User: What chemical problem does this site on a sporulation protein from Bacillales pose for a 94-residue minibinder?

Target sequence: MDKTLGYLREILSNYNDGHNEGRQIYHKLSEGNFTSEGDFVRHLNQKEINFLNKILPNEINYAKEEQDEKRAHELNEVFELLY

Starting binder: SNLYPSGKSSPERTKAAKELVKVGKKIAKVYPLNSVDLKEEIRSTRRAIVKKHGVNYKDLAIGLEAEAKKASGDDKELIEIMVVMAEKAALAYD

Structure prediction before any mutation:
């Protein structure tokens, strides 16, 4: 799995109890053969995009507060590609 | 942490923003504005430009907003995409 998408799947494991979008994205990452975060974003629907736009700012801030610069960087690689 | 006074644009901030707009227009000739490809190219070019001019991503976003206000049509839409991307980068890296 692409390293960026590995970080994304890890944070999504915390959302699979609550909502369909978190579970759907987790499954898409696990079953898909995406070669990059850009490849992955091209396969998202609007509901999935909206969900990621909602959670990623908080997850990036948490990573920064923990001084996990690599996690913050990799999560932002996805976040910047969302519309 | 160097601060610029309100209402005064840093020369380097303005230069960085204008350079990114110039390159972004070239990228937009190749890729549609709604494409992930365009954003990937902008992100790559932006990294070199902020390093070259010694600006942070918040400074770049401010400079790009100024350029967007002068623009219209597809140029304005392109620059607004770059503003949003720079604001996201500021969240993660500044």
């Amino acid at each position: 799995m692409d390293k960026t998408l590995g970080y994304l799947r890890e944070i999504l494991s915390n959302y699979n109890d609550g909502h369909n979008e978190g579970r759907q994205i987790y499954h898409k990452l696990s079953e898909g053969n995406f070669t990059s975060e850009g490849d992955f974003v091209r396969h998202l629907n609007q509901k999935e995009i909206n969900f990621l736009n909602k959670i990623l700012p908080n997850e990036i801030n948490y990573a920064k507060e923990e001084q996990d610069e690599k996690r913050a960087h990799e999560l932002n690689e996805v976040f910047e590609l969302l519309y | 942490s160097n601060l610029y006074p309100s209402g005064k644009s840093s020369p380097e901030r303005t230069k960085a923003a204008k350079e990114l707009v110039k390159v972004g227009k070239k990228i937009a000739k190749v890729y549609p504005l709604n494409s992930v490809d365009l954003k990937e190219e902008i992100r790559s070019t932006r990294r070199a430009i902020v390093k070259k001019h010694g600006v942070n991503y918040k400074d770049l976003a401010i400079g790009l907003e100024a350029e967007a206000k002068k623009a219209s049509g597809d140029d304005k839409e392109l620059i607004e995409i770059m503003v949003v991307m720079a604001e996201k980068a500021a969240l993660a890296y500044d």

Model: The binder has to satisfy opposite charges and exposed hydrocarbon on one largely helical surface. The target presents acidic E37, E77 and E80, basic R42, and nonpolar V41, P57, I60, F79 and L81. The starting binder meets the charges mainly with helix 2, while helix 4 lies along the target's P57, I60, H73, N76 and F79. All structures and binding effects discussed here are computed predictions, not measurements. Each mutant is compared with the parent sequence, meaning the best binder up to that point.

User: What happens with D37→N and R47→A together?

Model: The pair is predicted to be neutral, so the parent sequence stays. In the binder's helix 2, D37 forms a salt bridge with the target's R42, which N37 replaces with a hydrogen bond. A47 gives up the arginine's salt bridge to the target's E77. Both ion pairs appear dispensable, at least in this combination.

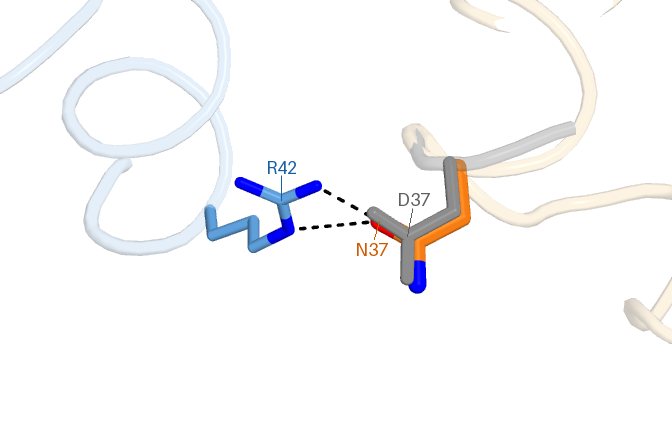
D37→N beside the target's R42, with the old side chain in gray, the new one in orange and target residues in blue. Throughout, dashed lines are the polar contacts of just the one model drawn; only those that persist from model to model count as bonds in the text.

User: And L91→I, in helix 4?

Model: This mutant scores level with the parent sequence and is not kept. Leucine packs against the target's P57 and I60. Isoleucine, which branches closer to the backbone, loses that packing but retains the backbone hydrogen bond to the target's K64, suggesting that leucine's exact fit matters little.

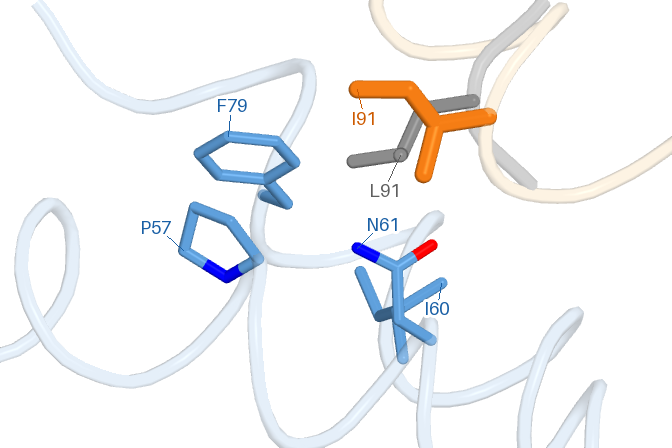
L91→I with the target's P57, I60, N61 and F79.

User: How do V23→S and N56→L fare?

Model: Together they are predicted to bind better, and this mutant becomes the parent sequence. Position 23 is in the binder's helix 1 and position 56 in a loop. Neither holds a steady contact with the target before or after, so the interface does not explain the gain. An effect on the binder's own fold is possible, and neither mutation can be credited separately.

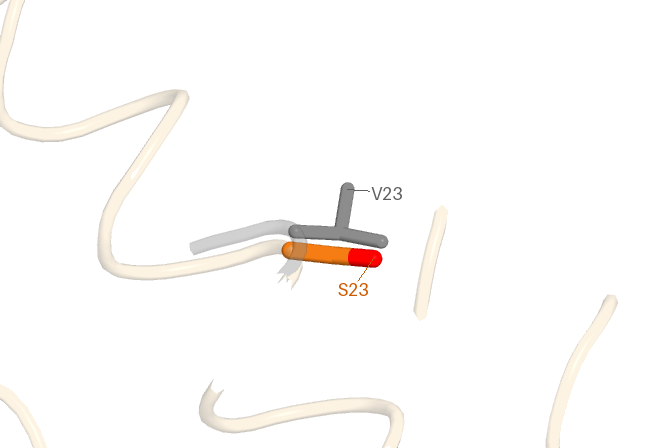
V23→S, with no target residue near enough to draw.

User: What about S44→E?

Model: It is predicted to be neutral and is left behind. Although position 44 belongs to helix 2, neither serine nor glutamate engages the target consistently, so the added charge has no evident partner there.

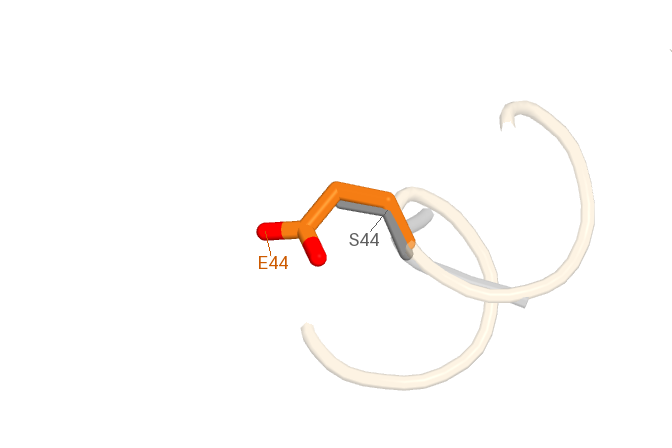
S44→E, with no target residue close enough to show.

User: Suppose R43→Q is combined with L91→Q?

Model: That mutant is expected to be a weaker binder and is dropped. From helix 2, R43 forms salt bridges with the target's E37 and E77, hydrogen bonds to the E77 backbone, and packs against E77 and E80. Q43 only packs against and hydrogen bonds to E80. Q91 trades nonpolar packing for hydrogen bonds to the target's N61 and P57 backbone. New hydrogen bonds also appear from the binder's K39, A92 and Y93, but apparently do not make up for the lost charge pairing or packing.

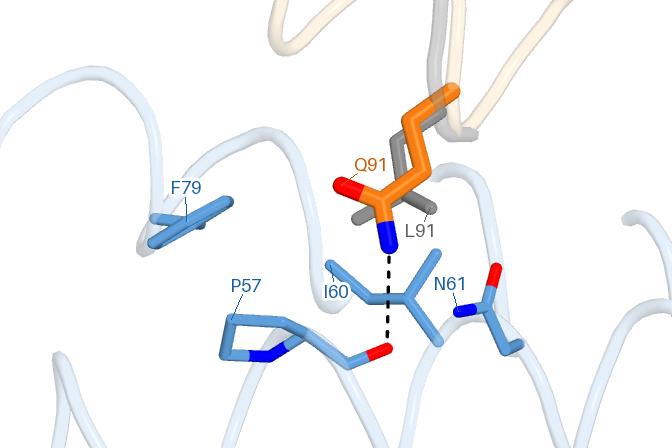
L91→Q with the target's P57, I60, N61 and F79.

User: What do R43→F and M85→F do?

Model: They are predicted to bind far worse, and neither is carried forward. The mutant has no reliable modelled placement on the target, so its contacts cannot be described. In the parent sequence, R43 sits among the target's glutamates and M85, in helix 4, only grazes the target's E80. An uncharged ring plausibly suits that acidic patch poorly, though either phenylalanine could contribute.

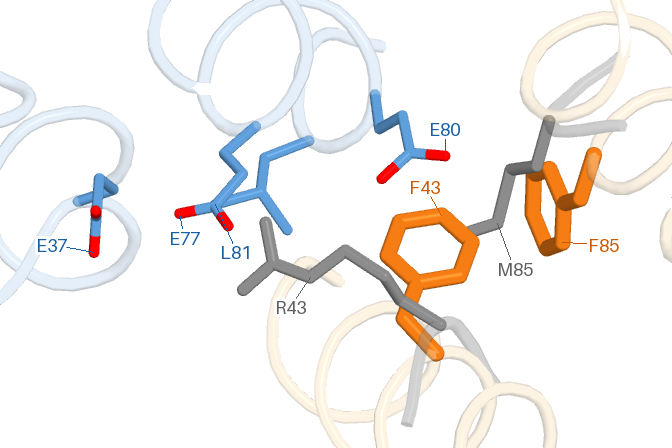
R43→F and M85→F with the target's E37, E77, E80 and L81.

User: How does V36→T compare?

Model: It scores below the parent sequence, so valine stays. In helix 2, V36 nestles against the target's G38, V41, R42 and L81. Threonine has nearly the same shape, with a hydroxyl in place of a methyl, and loses the V41 contact. The likely cost is a polar group in a nonpolar niche with no hydrogen bond to repay it.

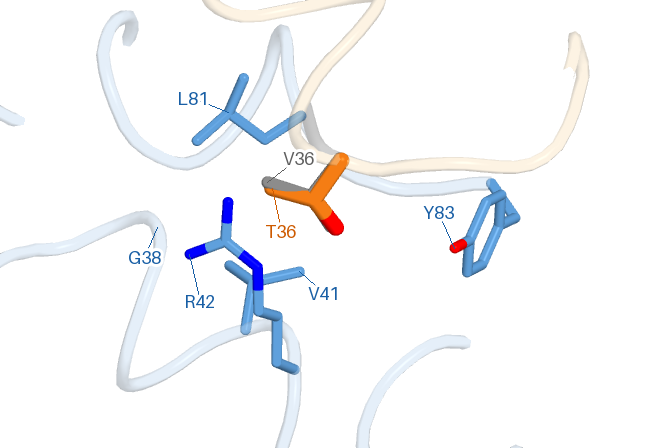
V36→T with the target's G38, V41, R42, L81 and Y83.

User: And E40→N with L91→V?

Model: This pair is predicted to be deleterious and is discarded. The binder's E40, in helix 2, forms a salt bridge with the target's R42 and packs against L81. The shorter, neutral asparagine loses the bridge and hardly reaches L81. V91 still touches the target's I60 but not P57. Either loss could matter, and the hydrogen bonds gained by the binder's K39 and K88 do not appear to compensate.

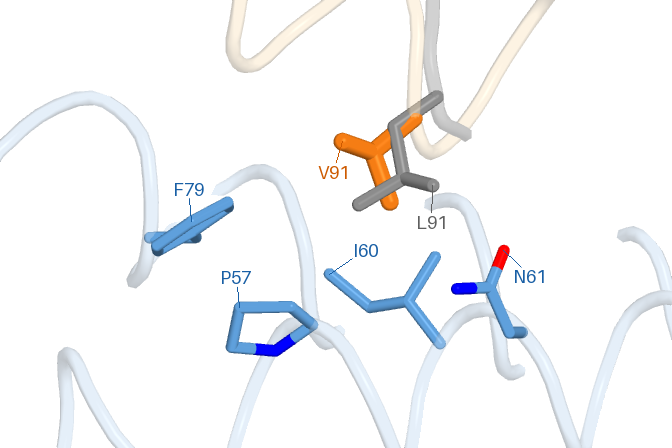
L91→V with the target's P57, I60, N61 and F79.

User: What comes of K88→L and L91→W?

Model: The mutant is expected to be a much weaker binder, so the parent sequence stands. In helix 4, L88 keeps the lysine's packing on the target's F79 and E80 and adds Y83, but cannot donate its hydrogen bond to the F79 backbone. W91 extends its packing to the target's N61 and F79 and hydrogen bonds to N61. Elsewhere, the binder's Y93 loses its hydrogen bond to the target's H73. Broader contact is no guarantee: the missing amine or the bulky ring may outweigh it.

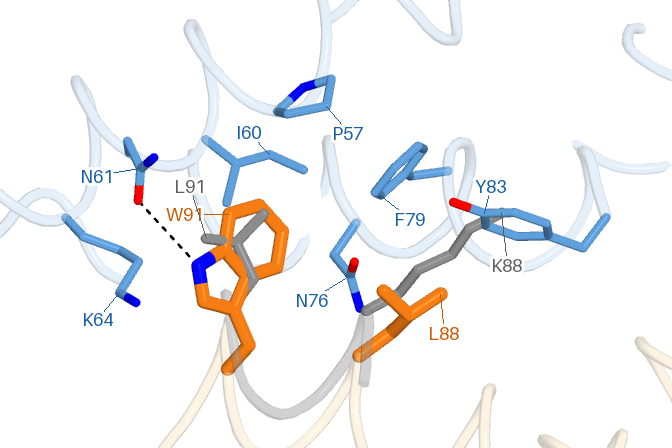
L91→W and K88→L with the target's P57, I60, N61, K64, N76, F79 and Y83.

User: What about leucines at two acidic positions, E40→L and D94→L?

Model: They are predicted to bind worse and are not adopted. L40 preserves packing against the target's L81 but forfeits the salt bridge with R42, and the binder's R43 stops packing against the target's E77. Position 94, the binder's C-terminus, only brushes the target's K64 with either side chain. As with E40→N, the lost bridge is a reasonable suspect, although neither mutant isolates it.

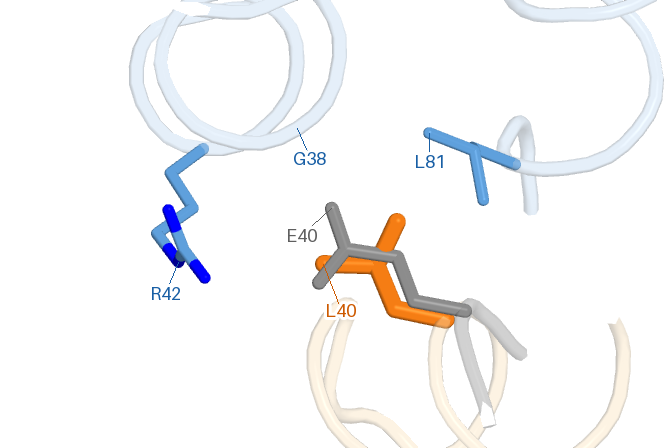
E40→L with the target's G38, R42 and L81.

User: What does R43→Q do by itself?

Model: It scores far below the parent sequence, and arginine is retained. Glutamine again contacts only the target's E80, abandoning E37 and E77, while the binder's Y93 loses its hydrogen bond to the target's H73. This isolates position 43, and suggests that a neutral amide cannot replace a long cation spanning neighboring carboxylates. Why the penalty is smaller alongside L91→Q is unclear.

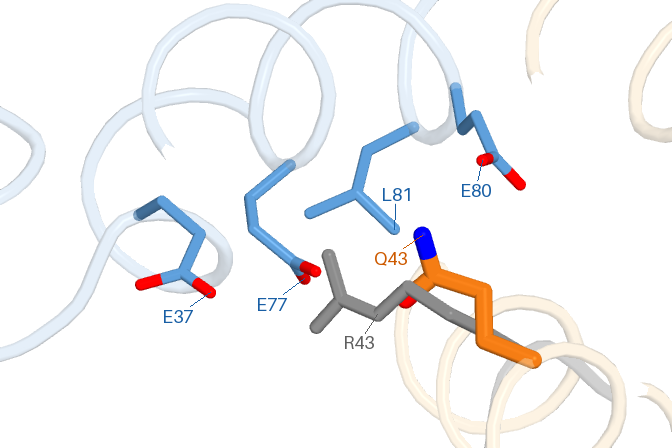
R43→Q with the target's E37, E77, E80 and L81.

User: How about R47→Q with A92→V?

Model: The combination is predicted to be strongly deleterious and is set aside. Q47 loses the salt bridge to the target's E77. In helix 4, A92 rests against the target's N76; valine also touches A72, while the binder's neighboring L91 comes away from the target's P57 and I60. Since the earlier mutant containing R47→A scores level with its parent, crowding by valine is the more tempting explanation, but it is not tested alone.

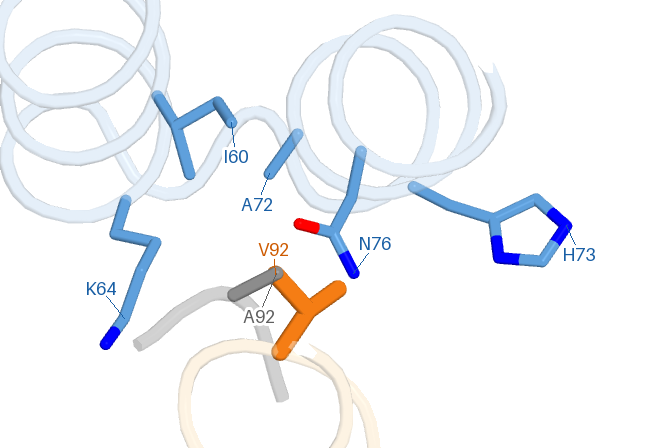
A92→V with the target's I60, K64, A72, H73 and N76.

User: And R43→N?

Model: Asparagine is predicted to bind much worse and is not kept. Shorter than glutamine and equally uncharged, it offers just a hydrogen bond to the target's E80, without arginine's salt bridges or packing. The binder's K88, L91 and A92 pick up contacts while K39 and Y93 lose hydrogen bonds, a rearrangement that seems unable to replace the link to the target's E37 and E77.

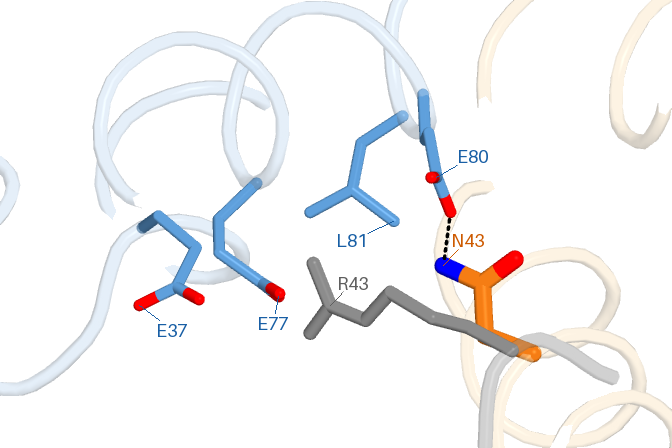
R43→N with the target's E37, E77, E80 and L81.

User: What is the effect of D94→E?

Model: It is predicted to be neutral, leaving the parent sequence unchanged. The longer acid still only skims the target's K64, so the extra reach yields no salt bridge. The binder's L91 slips off the target's I60 without apparent cost.

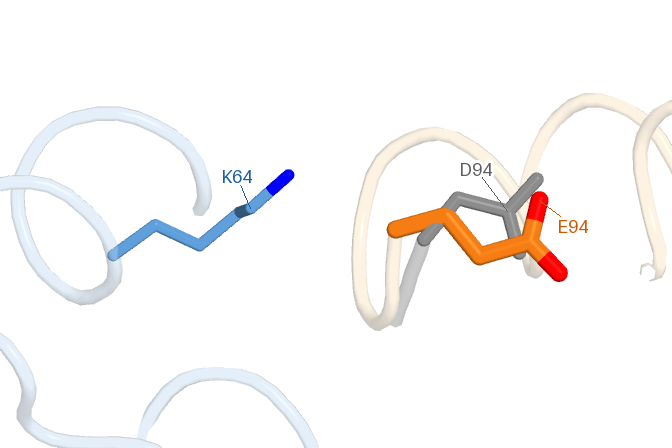
D94→E near the target's K64.

User: What about R46→K?

Model: This mutation is predicted to be beneficial, and it joins V23→S and N56→L in the parent sequence. Both side chains reach from helix 2 to form a salt bridge with the target's E80. With lysine, the binder's M85 packs against E80 and K88 hydrogen bonds to the target's L82 backbone, while K39 loses its bond to that backbone and Y93 its bond to the target's H73. The slimmer cation may let helix 4 settle closer, though such mixed changes leave the cause uncertain.

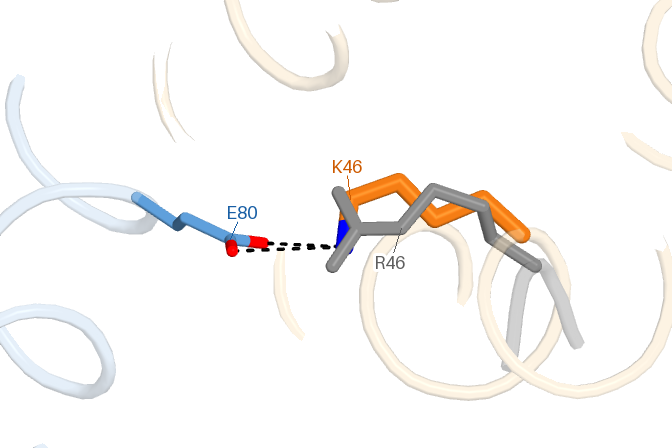
R46→K beside the target's E80.

User: And the reverse exchange elsewhere, K88→R?

Model: It scores about the same as the parent sequence, so lysine remains. Arginine keeps the hydrogen bond to the target's F79 backbone and the packing on F79 and E80. It gives up the bond to the target's L82 but adds hydrogen bonds with N53 and N76 and packing on Y83. Either long, positive donor seems to serve here.

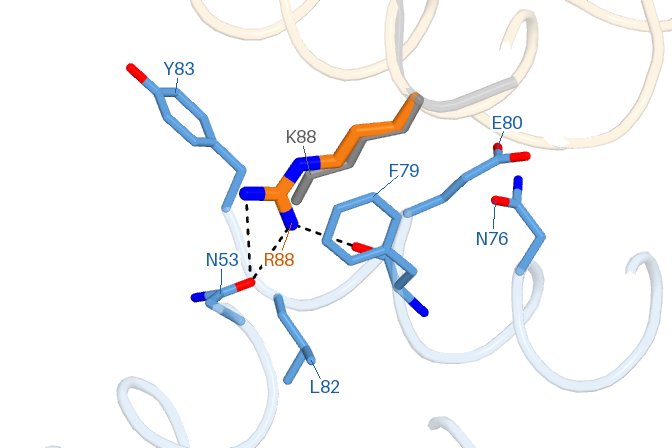
K88→R with the target's N53, N76, F79, E80, L82 and Y83.

User: How does D94→N fare?

Model: No real change in binding is predicted, and aspartate stays. Asparagine makes the same glancing contact with the target's K64, which suggests that this side chain's charge contributes little.

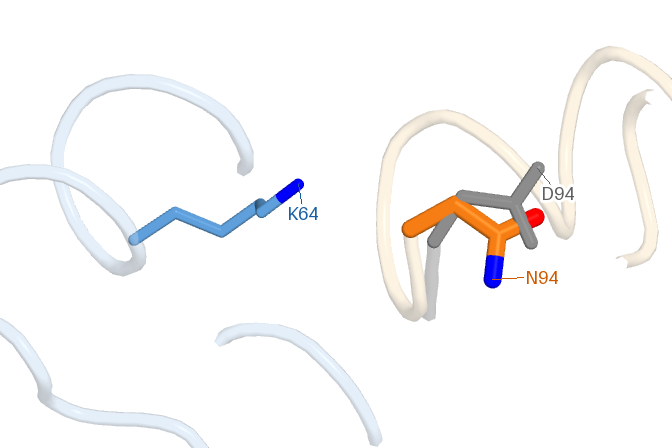
D94→N near the target's K64.

User: What happens with L33→I?

Model: The mutant is expected to bind about as well as the parent sequence and is not taken up. Position 33 lies in a binder loop, where neither isomer makes lasting contact with the target.

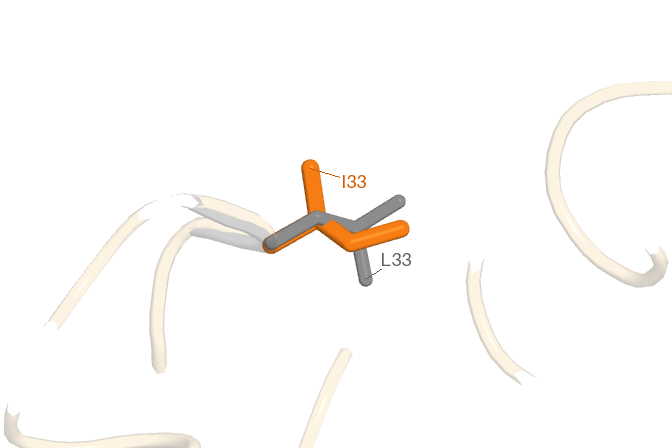
L33→I, with no target residue within drawing range.

User: And R43→V?

Model: Valine is predicted to bind worse, so the parent sequence is kept. It packs against the target's E80 but loses arginine's polar links to E37 and E77 and its packing on E77 and L81. The binder's M85 also leaves E80. Like the amides, valine lacks the charge and reach that this spot appears to need.

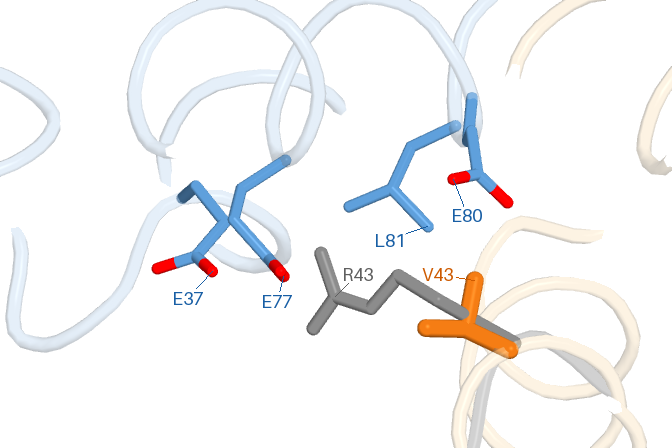
R43→V with the target's E37, E77, E80 and L81.

User: Which design comes out best overall?

Model: The one carrying V23→S, N56→L and R46→K. It is predicted to bind far better than the starting binder, and its interface is modelled with confidence.

Final binder: SNLYPSGKSSPERTKAAKELVKSGKKIAKVYPLNSVDLKEEIRSTKRAIVKKHGVLYKDLAIGLEAEAKKASGDDKELIEIMVVMAEKAALAYD

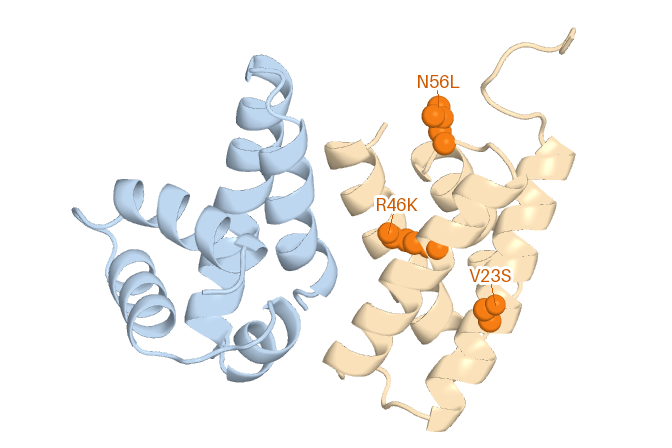
The whole final complex, with the target in pale blue, the binder in pale orange and the side chains that differ from the start as orange spheres.

User: So what does this target want from a binder?

Model: The predictions favor a helix 2 that complements the target's charges. The clearest requirement is arginine at binder position 43, spanning the target's E37 and E77. Lysine is preferred to arginine at 46, facing the target's E80, and nonpolar valine to threonine at 36, against the target's V41. Glutamate at 40, paired with the target's R42, is probably worth keeping, though it is only changed alongside other mutations.

In helix 4, the predictions favor lysine or arginine at 88, bonding to the target's F79 backbone, leucine or isoleucine at 91, and, more tentatively, a small alanine at 92. Binder positions 33, 37, 44, 47 and 94 look more tolerant, while serine at 23 and leucine at 56 are favored as a pair despite lying outside the interface.

The models argue against an uncharged residue at 43 or a hydroxyl at 36. They also caution against bulkier side chains at 91 and 92, since the mutants carrying them are predicted to bind much worse even though those side chains touch more of the target.